The site on YlxQ, a putative ribosomal protein from Bacillota, posed a problem of mixed chemistry: a binder had to cover a largely helical surface where nonpolar side chains lay among lysines and serines. All structures and binding effects described here were computed, and none was measured.

Target sequence: MTPNKILSLLGMAQKAGKISGGAFQVEQSVKSKKARLVIISEDMSERSAKQYKDMCSYHKVPLVKYGDMESLGHAIGKEYRAAVAVNDAGFAESLLKLINASDNGGSRING

Starting binder, a 70-residue minibinder: SLVKYFKNYMRKELREAKKLKGKVSVEDLMKLYDEYMNMYDILKELGEDLKELKEVKKEIEEFIKEAKSQ

Structure prediction before any mutation:
């Protein structure tokens, strides 16, 4: 099971209205400069993951792989989500800190 | 800040629970307390200043005491 802390904090960010979930919403968040962190599921295809990597690198938004589609979706009160954008710097920084400290469940792809 | 977002969220939840005084079960209040403690521990691990959260903790604990005695 994925660490409870990362998914719990993601859930709090959702309750605070700071999450965009899904491919279209994440793309819009990144391009409109709202996104401060993008999380993509580890079970995402390599082709899709490269698209997110290229987009996030261009717009200078940190990108991490973490969890899977089911766990990411559940954390924000949905069934399945392959990608979420964190639209708040404080939540983004704290999530990155937790993910980087875990070493087991996620990795930063850019930045 | 994360602490301010969490404090405001918990105060809102506690305010809503107090509006239902007498109709809110002890079990529901214990769930609220569990949610608080889970996030409190996360924020502590992140090194946040938790001073503002200690008052919220006391408020929840007092409400639970009142609910158990009624």
């Amino acid at each position: 099971m994925t660490p409870n802390k990362i998914l719990s904090l993601l859930g709090m960010a959702q309750k605070a209205g700071k999450i965009s979930g899904g491919a279209f919403q994440v793309e819009q968040s990144v391009k409109s400069k709202k996104a401060r962190l993008v999380i993509i599921s580890e079970d995402m295809s390599e082709r899709s993951a490269k698209q997110y990597k290229d987009m996030c690198s261009y717009h200078k938004v940190p990108l991490v792989k973490y969890g899977d589609m089911e766990s990411l979706g559940h954390a924000i009160g949905k069934e399945y989500r392959a990608a979420v954008a964190v639209n708040d710097a404080g939540f983004a920084e704290s999530l990155l800190k937790l993910i980087n400290a875990s070493d087991n469940g996620g990795s930063r792809i850019n930045g | 800040s994360l602490v301010k977002y969490f404090k405001n969220y918990m105060r809102k939840e506690l305010r809503e629970a107090k509006k239902l005084k007498g109709k809110v079960s002890v079990e529901d209040l214990m769930k609220l307390y569990d949610e608080y403690m889970n996030m409190y521990d996360i924020l502590k691990e992140l090194g946040e200043d938790l001073k503002e959260l200690k008052e919220v903790k006391k408020e929840i604990e007092e409400f639970i005491k009142e609910a158990k005695s009624q």

Each variant was built on the template, the best design up to that point, and compared with it.

The first replacement was L2P, in the binder's first helix, where leucine lay against target L9, G90 and F91. It was predicted to favor binding and became the template. Proline gave up L9 but kept G90 and F91. Its compact ring may have suited the close approach that a glycine allows, and proline is usually tolerated at the start of a helix.

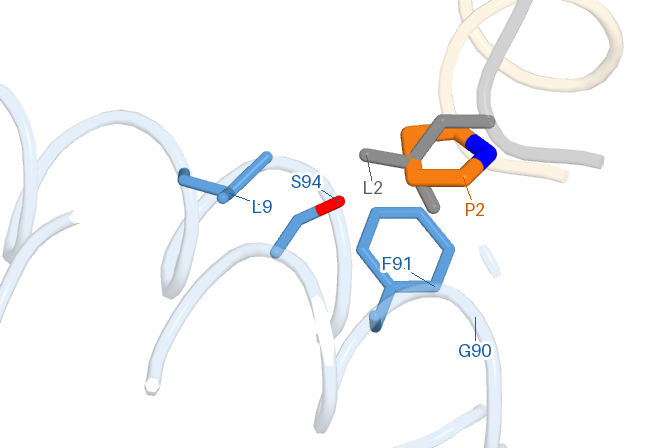
L2P beside target L9, G90, F91 and S94, with the old side chain gray, the new one orange and target residues blue. Here and below, any dashes link polar atoms that lie close in one sampled model; the text counts only contacts that most of the models share.

M39L changed a second-helix methionine that rested on target S8, L9 and M12. The variant was expected to lose affinity and was dropped. Leucine kept S8 and M12 but missed L9, probably because its branched chain had less reach.

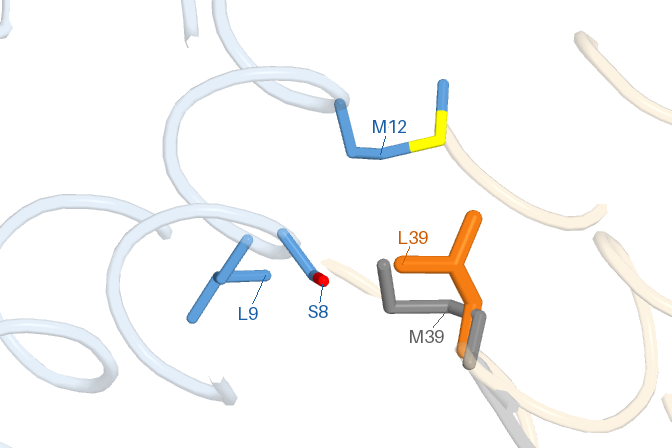
M39L with target S8, L9 and M12.

F6L/L46F exchanged two binder hydrophobes, F6 against target M12 and L46 against target S94, K97 and L98. The computed verdict was greatly reduced binding. No reliable bound arrangement emerged, and the blame could not be divided between the replacements.

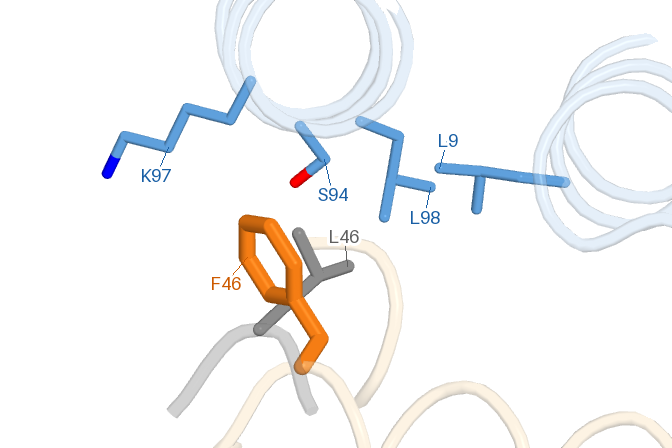
L46F with target L9, S94, K97 and L98.

L46H altered that same leucine alone. The predicted outcome was a large loss of affinity, again without a dependable pose. A flat, polar imidazole was presumably a poor substitute for an aliphatic chain beside target L98 and the hydrocarbon stem of K97.

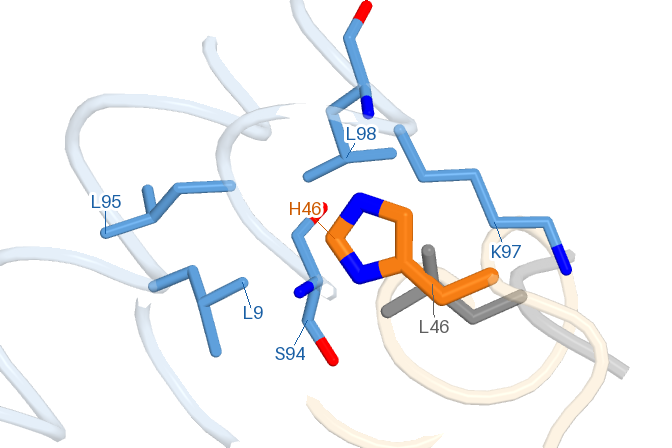
L46H, laid onto the earlier design's pose, with target L9, S94, L95, K97 and L98.

E45L replaced a second-helix glutamate that both lay along target K5 and formed a salt bridge with it. Modelled affinity weakened, and the glutamate stayed. Leucine still touched K5, so the missing charge pair was the likely cost.

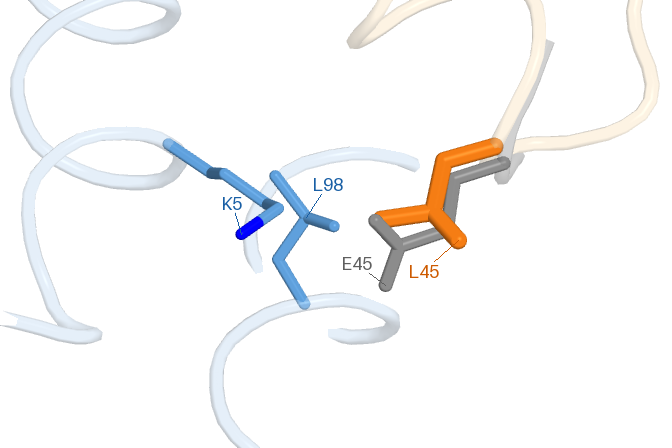
E45L with target K5 and L98.

Y5M removed a first-helix tyrosine that contacted target A16 and F91. It was predicted to be unfavorable for binding and was set aside. Methionine kept both neighbors and added target K18, so the contacts did not explain the decline.

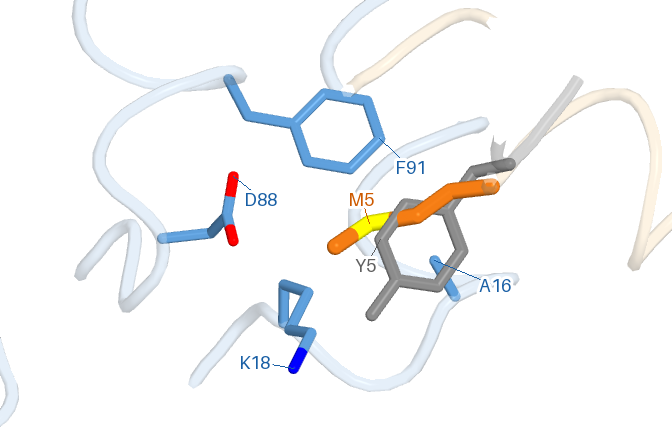
Y5M with target A16, K18, D88 and F91.

L43F enlarged a second-helix residue that had no consistent contact with the target. This variant was expected to gain affinity and became the template. The phenyl ring reached target L9, plausibly covering nonpolar surface that the binder had left open since losing L2.

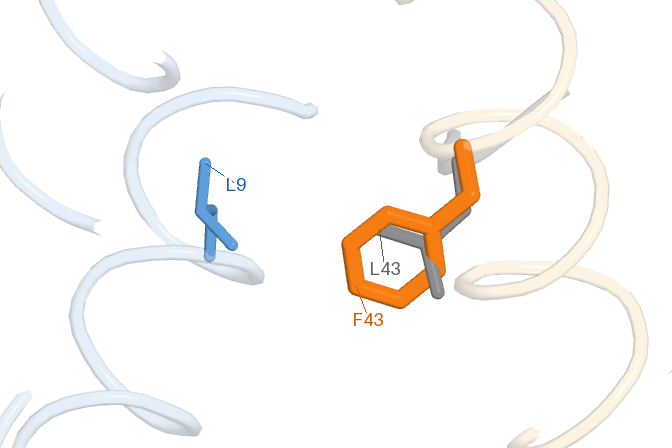
L43F with target L9.

Y9D replaced a first-helix tyrosine that leaned on target M12 and K15 and hydrogen-bonded to the latter. The computed verdict was reduced binding, and the tyrosine was retained. Binder D9 and E13 both formed salt bridges with K15, but E35 lost its own, D9 missed M12, and M39 and F43 came away from target L9. The new charge pairs apparently could not repay the lost packing.

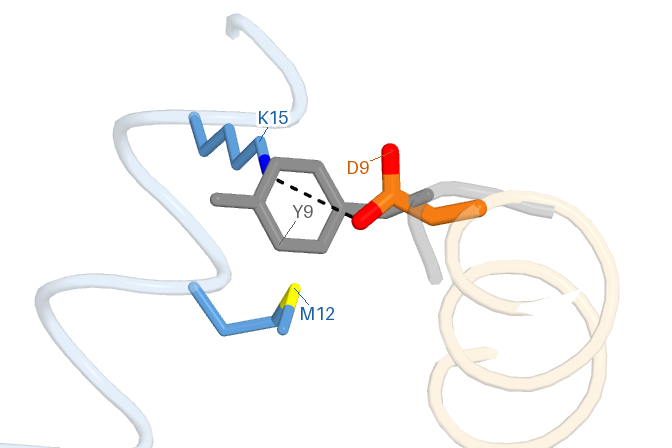
Y9D with target M12 and K15.

F43A cut the ring lying on target L9 back to a methyl group. A large loss of affinity was predicted, and the binder could not be placed reliably. Since leucine had supported a bound pose without steadily touching the target, bulk here may also have braced the binder's own helices.

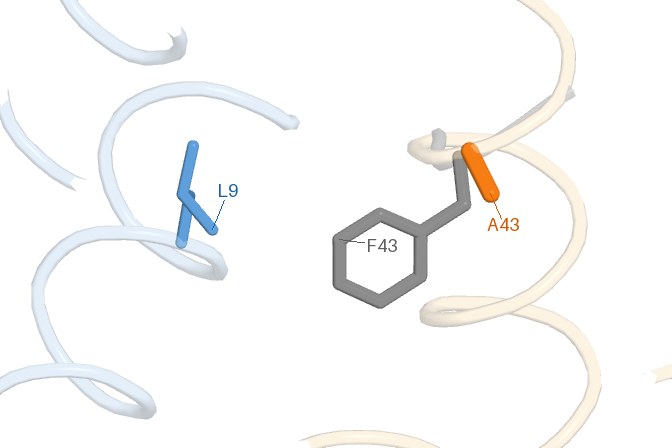
F43A with target L9.

F6N/E45L changed the binder's ring on target M12 together with its acidic partner for target K5. The pair sharply weakened modelled affinity and left no trustworthy pose. E45L alone had been less damaging, which suggested that a small polar amide beside M12 added to the harm.

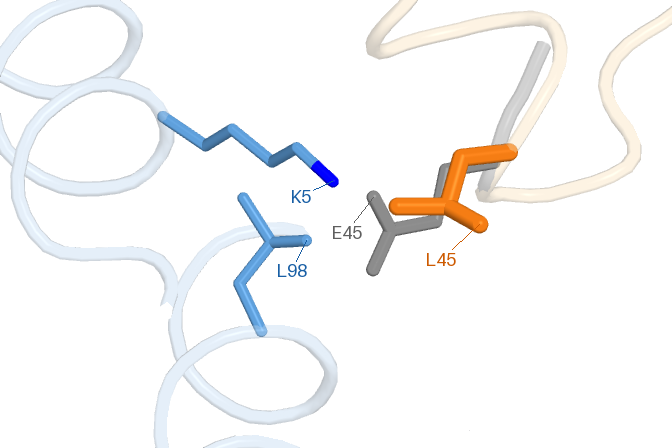
E45L with target K5 and L98.

Y9P returned to the tyrosine on target M12 and K15. It was predicted to be strongly unfavorable. Proline made no lasting target contact, and although binder E45 picked up target L98, the E35 salt bridge and the contacts of M39 and F43 with target L9 vanished. As with aspartate, removing the ring seemed to unsettle the wider interface, and proline probably distorted the helix too.

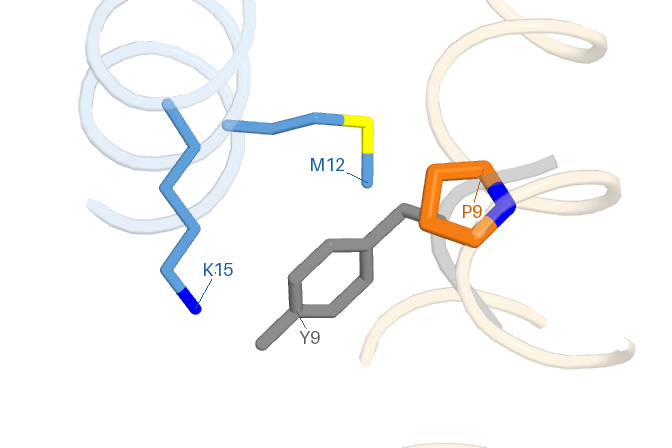
Y9P with target M12 and K15.

Y5D/L20N replaced two first-helix residues: Y5, by then touching only target A16, and L20, which had no regular target contact. The variant was expected to gain affinity, and both replacements entered the template. D5 contacted A16 and F91 but sat near the like-charged target D88, while N20 remained off the interface. The contacts offered no clear explanation, and neither replacement could be credited alone.

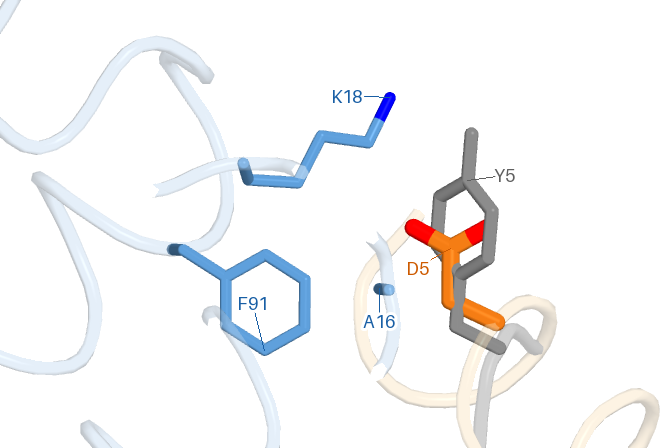
Y5D with target A16, K18 and F91.

L46Q put an amide in place of the binder leucine on target S94, K97 and L98. The computed verdict was much reduced binding. Glutamine hydrogen-bonded to the side chain and backbone of S94 and still touched K97, but it lost L98, and binder E45 stopped packing against target K5. As with histidine, polarity seemed a poor trade for leucine's nonpolar fit.

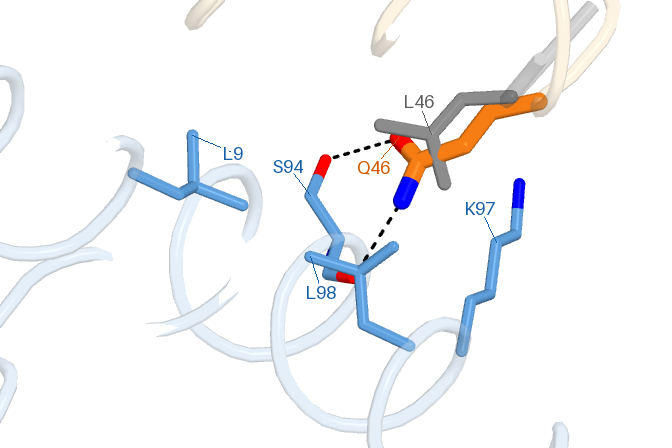
L46Q with target L9, S94, K97 and L98.

M39L was then tried on the newer template, where methionine still touched target S8, L9 and M12. Predicted affinity was about the same, and methionine was kept. Leucine again missed L9. Binder F43 now also covered that residue, which may have made the loss easier to bear, though the template had changed elsewhere too.

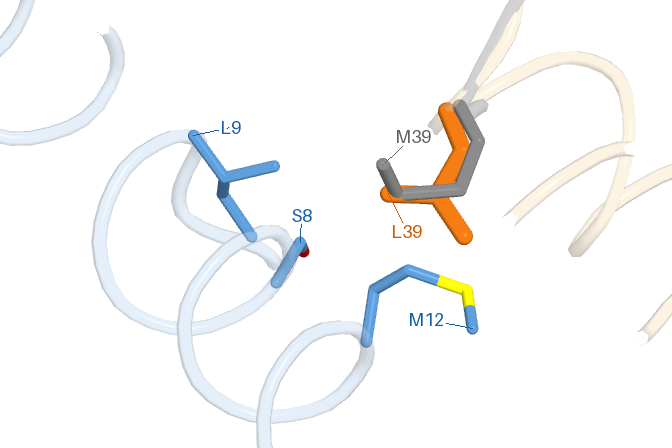
M39L with target S8, L9 and M12.

P2Y placed a large aromatic where proline met target G90 and F91. It weakened modelled affinity greatly and was discarded. Tyrosine kept both contacts and added packing and a hydrogen bond with target S94, but binder D5 lost A16 and F91, and F43 lost target L9. The ring may have wedged the binder away from the surface.

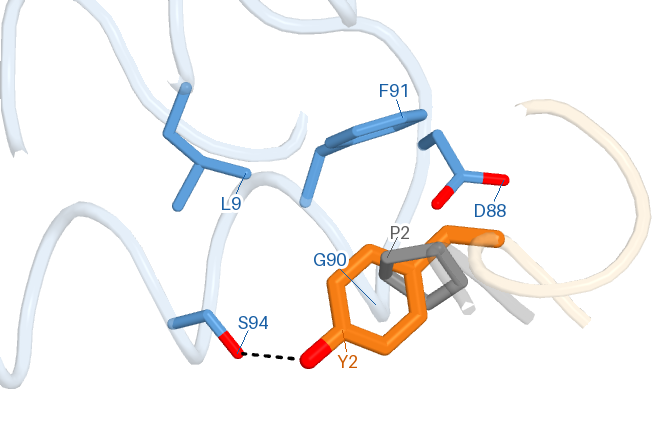
P2Y with target L9, D88, G90, F91 and S94.

F63L changed a third-helix residue that did not steadily touch the target. It was predicted to favor binding and was carried forward. Leucine made no steady contact either, so any benefit was presumably indirect, perhaps through the packing of the binder's helices.

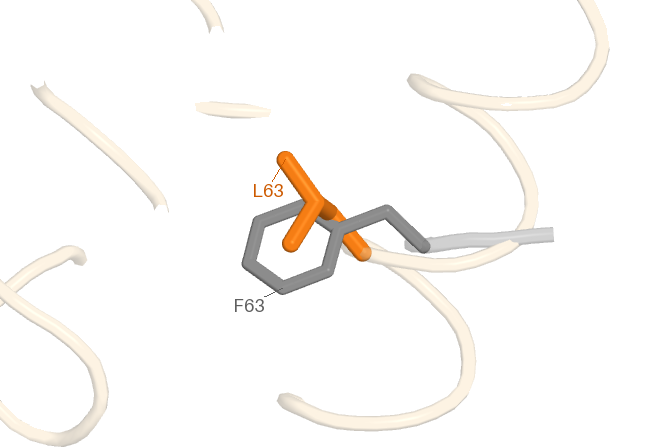
F63L, with no target residue close enough to be drawn.

F6L/E48K altered the binder's ring on target M12 and a loop glutamate that only grazed target S94. The variant was expected to lose affinity and was not kept. L6 still met M12, and K48 still only brushed S94. A smaller nonpolar face or added positive charge toward a lysine-rich site could have been responsible, but the two were not separated.

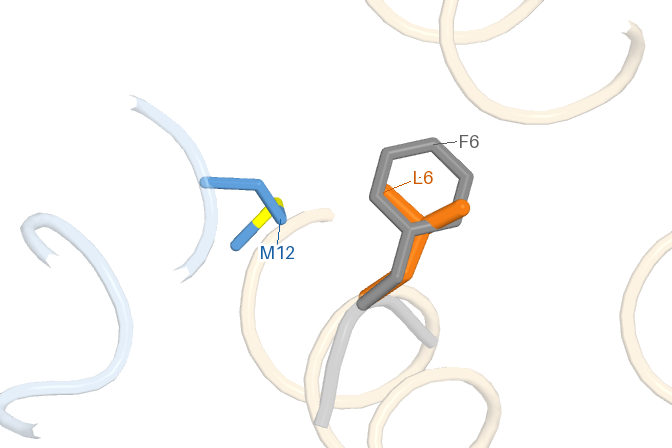
F6L with target M12.

Y9W/I42W introduced tryptophans at binder Y9, on target M12 and K15, and at second-helix I42, on target K5. The computed verdict was greatly reduced binding, with no credible pose. Crowding by either indole, or both, was a plausible cause.

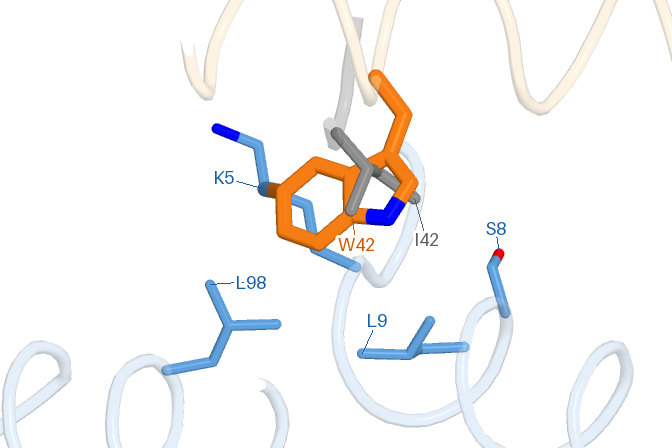
I42W with target K5, S8, L9 and L98.

The best design overall was therefore the template carrying L2P/Y5D/L20N/L43F/F63L. It was predicted to bind far better than the starting design, and its interface was modelled with confidence.

Final binder: SPVKDFKNYMRKELREAKKNKGKVSVEDLMKLYDEYMNMYDIFKELGEDLKELKEVKKEIEELIKEAKSQ

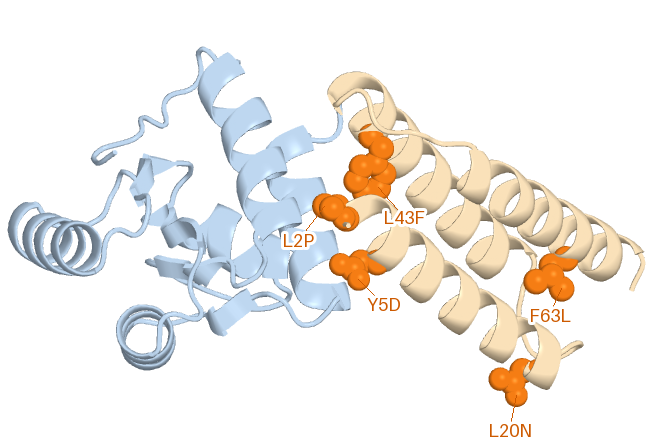
The final complex, with the target pale blue, the binder pale orange and side chains that differ from the start shown as orange spheres.

Taken together, the predictions favored a close-fitting nonpolar face formed by the binder's first two helices. Target L9 was best covered by an aromatic at binder position 43 alongside methionine at 39, where leucine was at best neutral. Target M12 and K15 suited tyrosine at 9, and M12 probably suited phenylalanine at 6, though that position was only changed in pairs. Compact proline was preferred at 2 against target G90 and F91, and leucine at 46 against target S94, K97 and L98.

Around this face, the favored design paired binder E45 with target K5 and E35 with target K15, hydrogen-bonded N38 to target S8, and laid I42 against K5. Of the two acids only E45 was tested, and its charge appeared to matter. The preference at position 5 remained unresolved, as did the reason for the help from leucine at 63.

The predictions argued against polar side chains at 46, a bulky ring at 2, alanine at 43, aspartate or proline at 9, and paired tryptophans at 9 and 42. Above all, they disfavored new hydrogen bonds or salt bridges that came at the expense of nonpolar packing.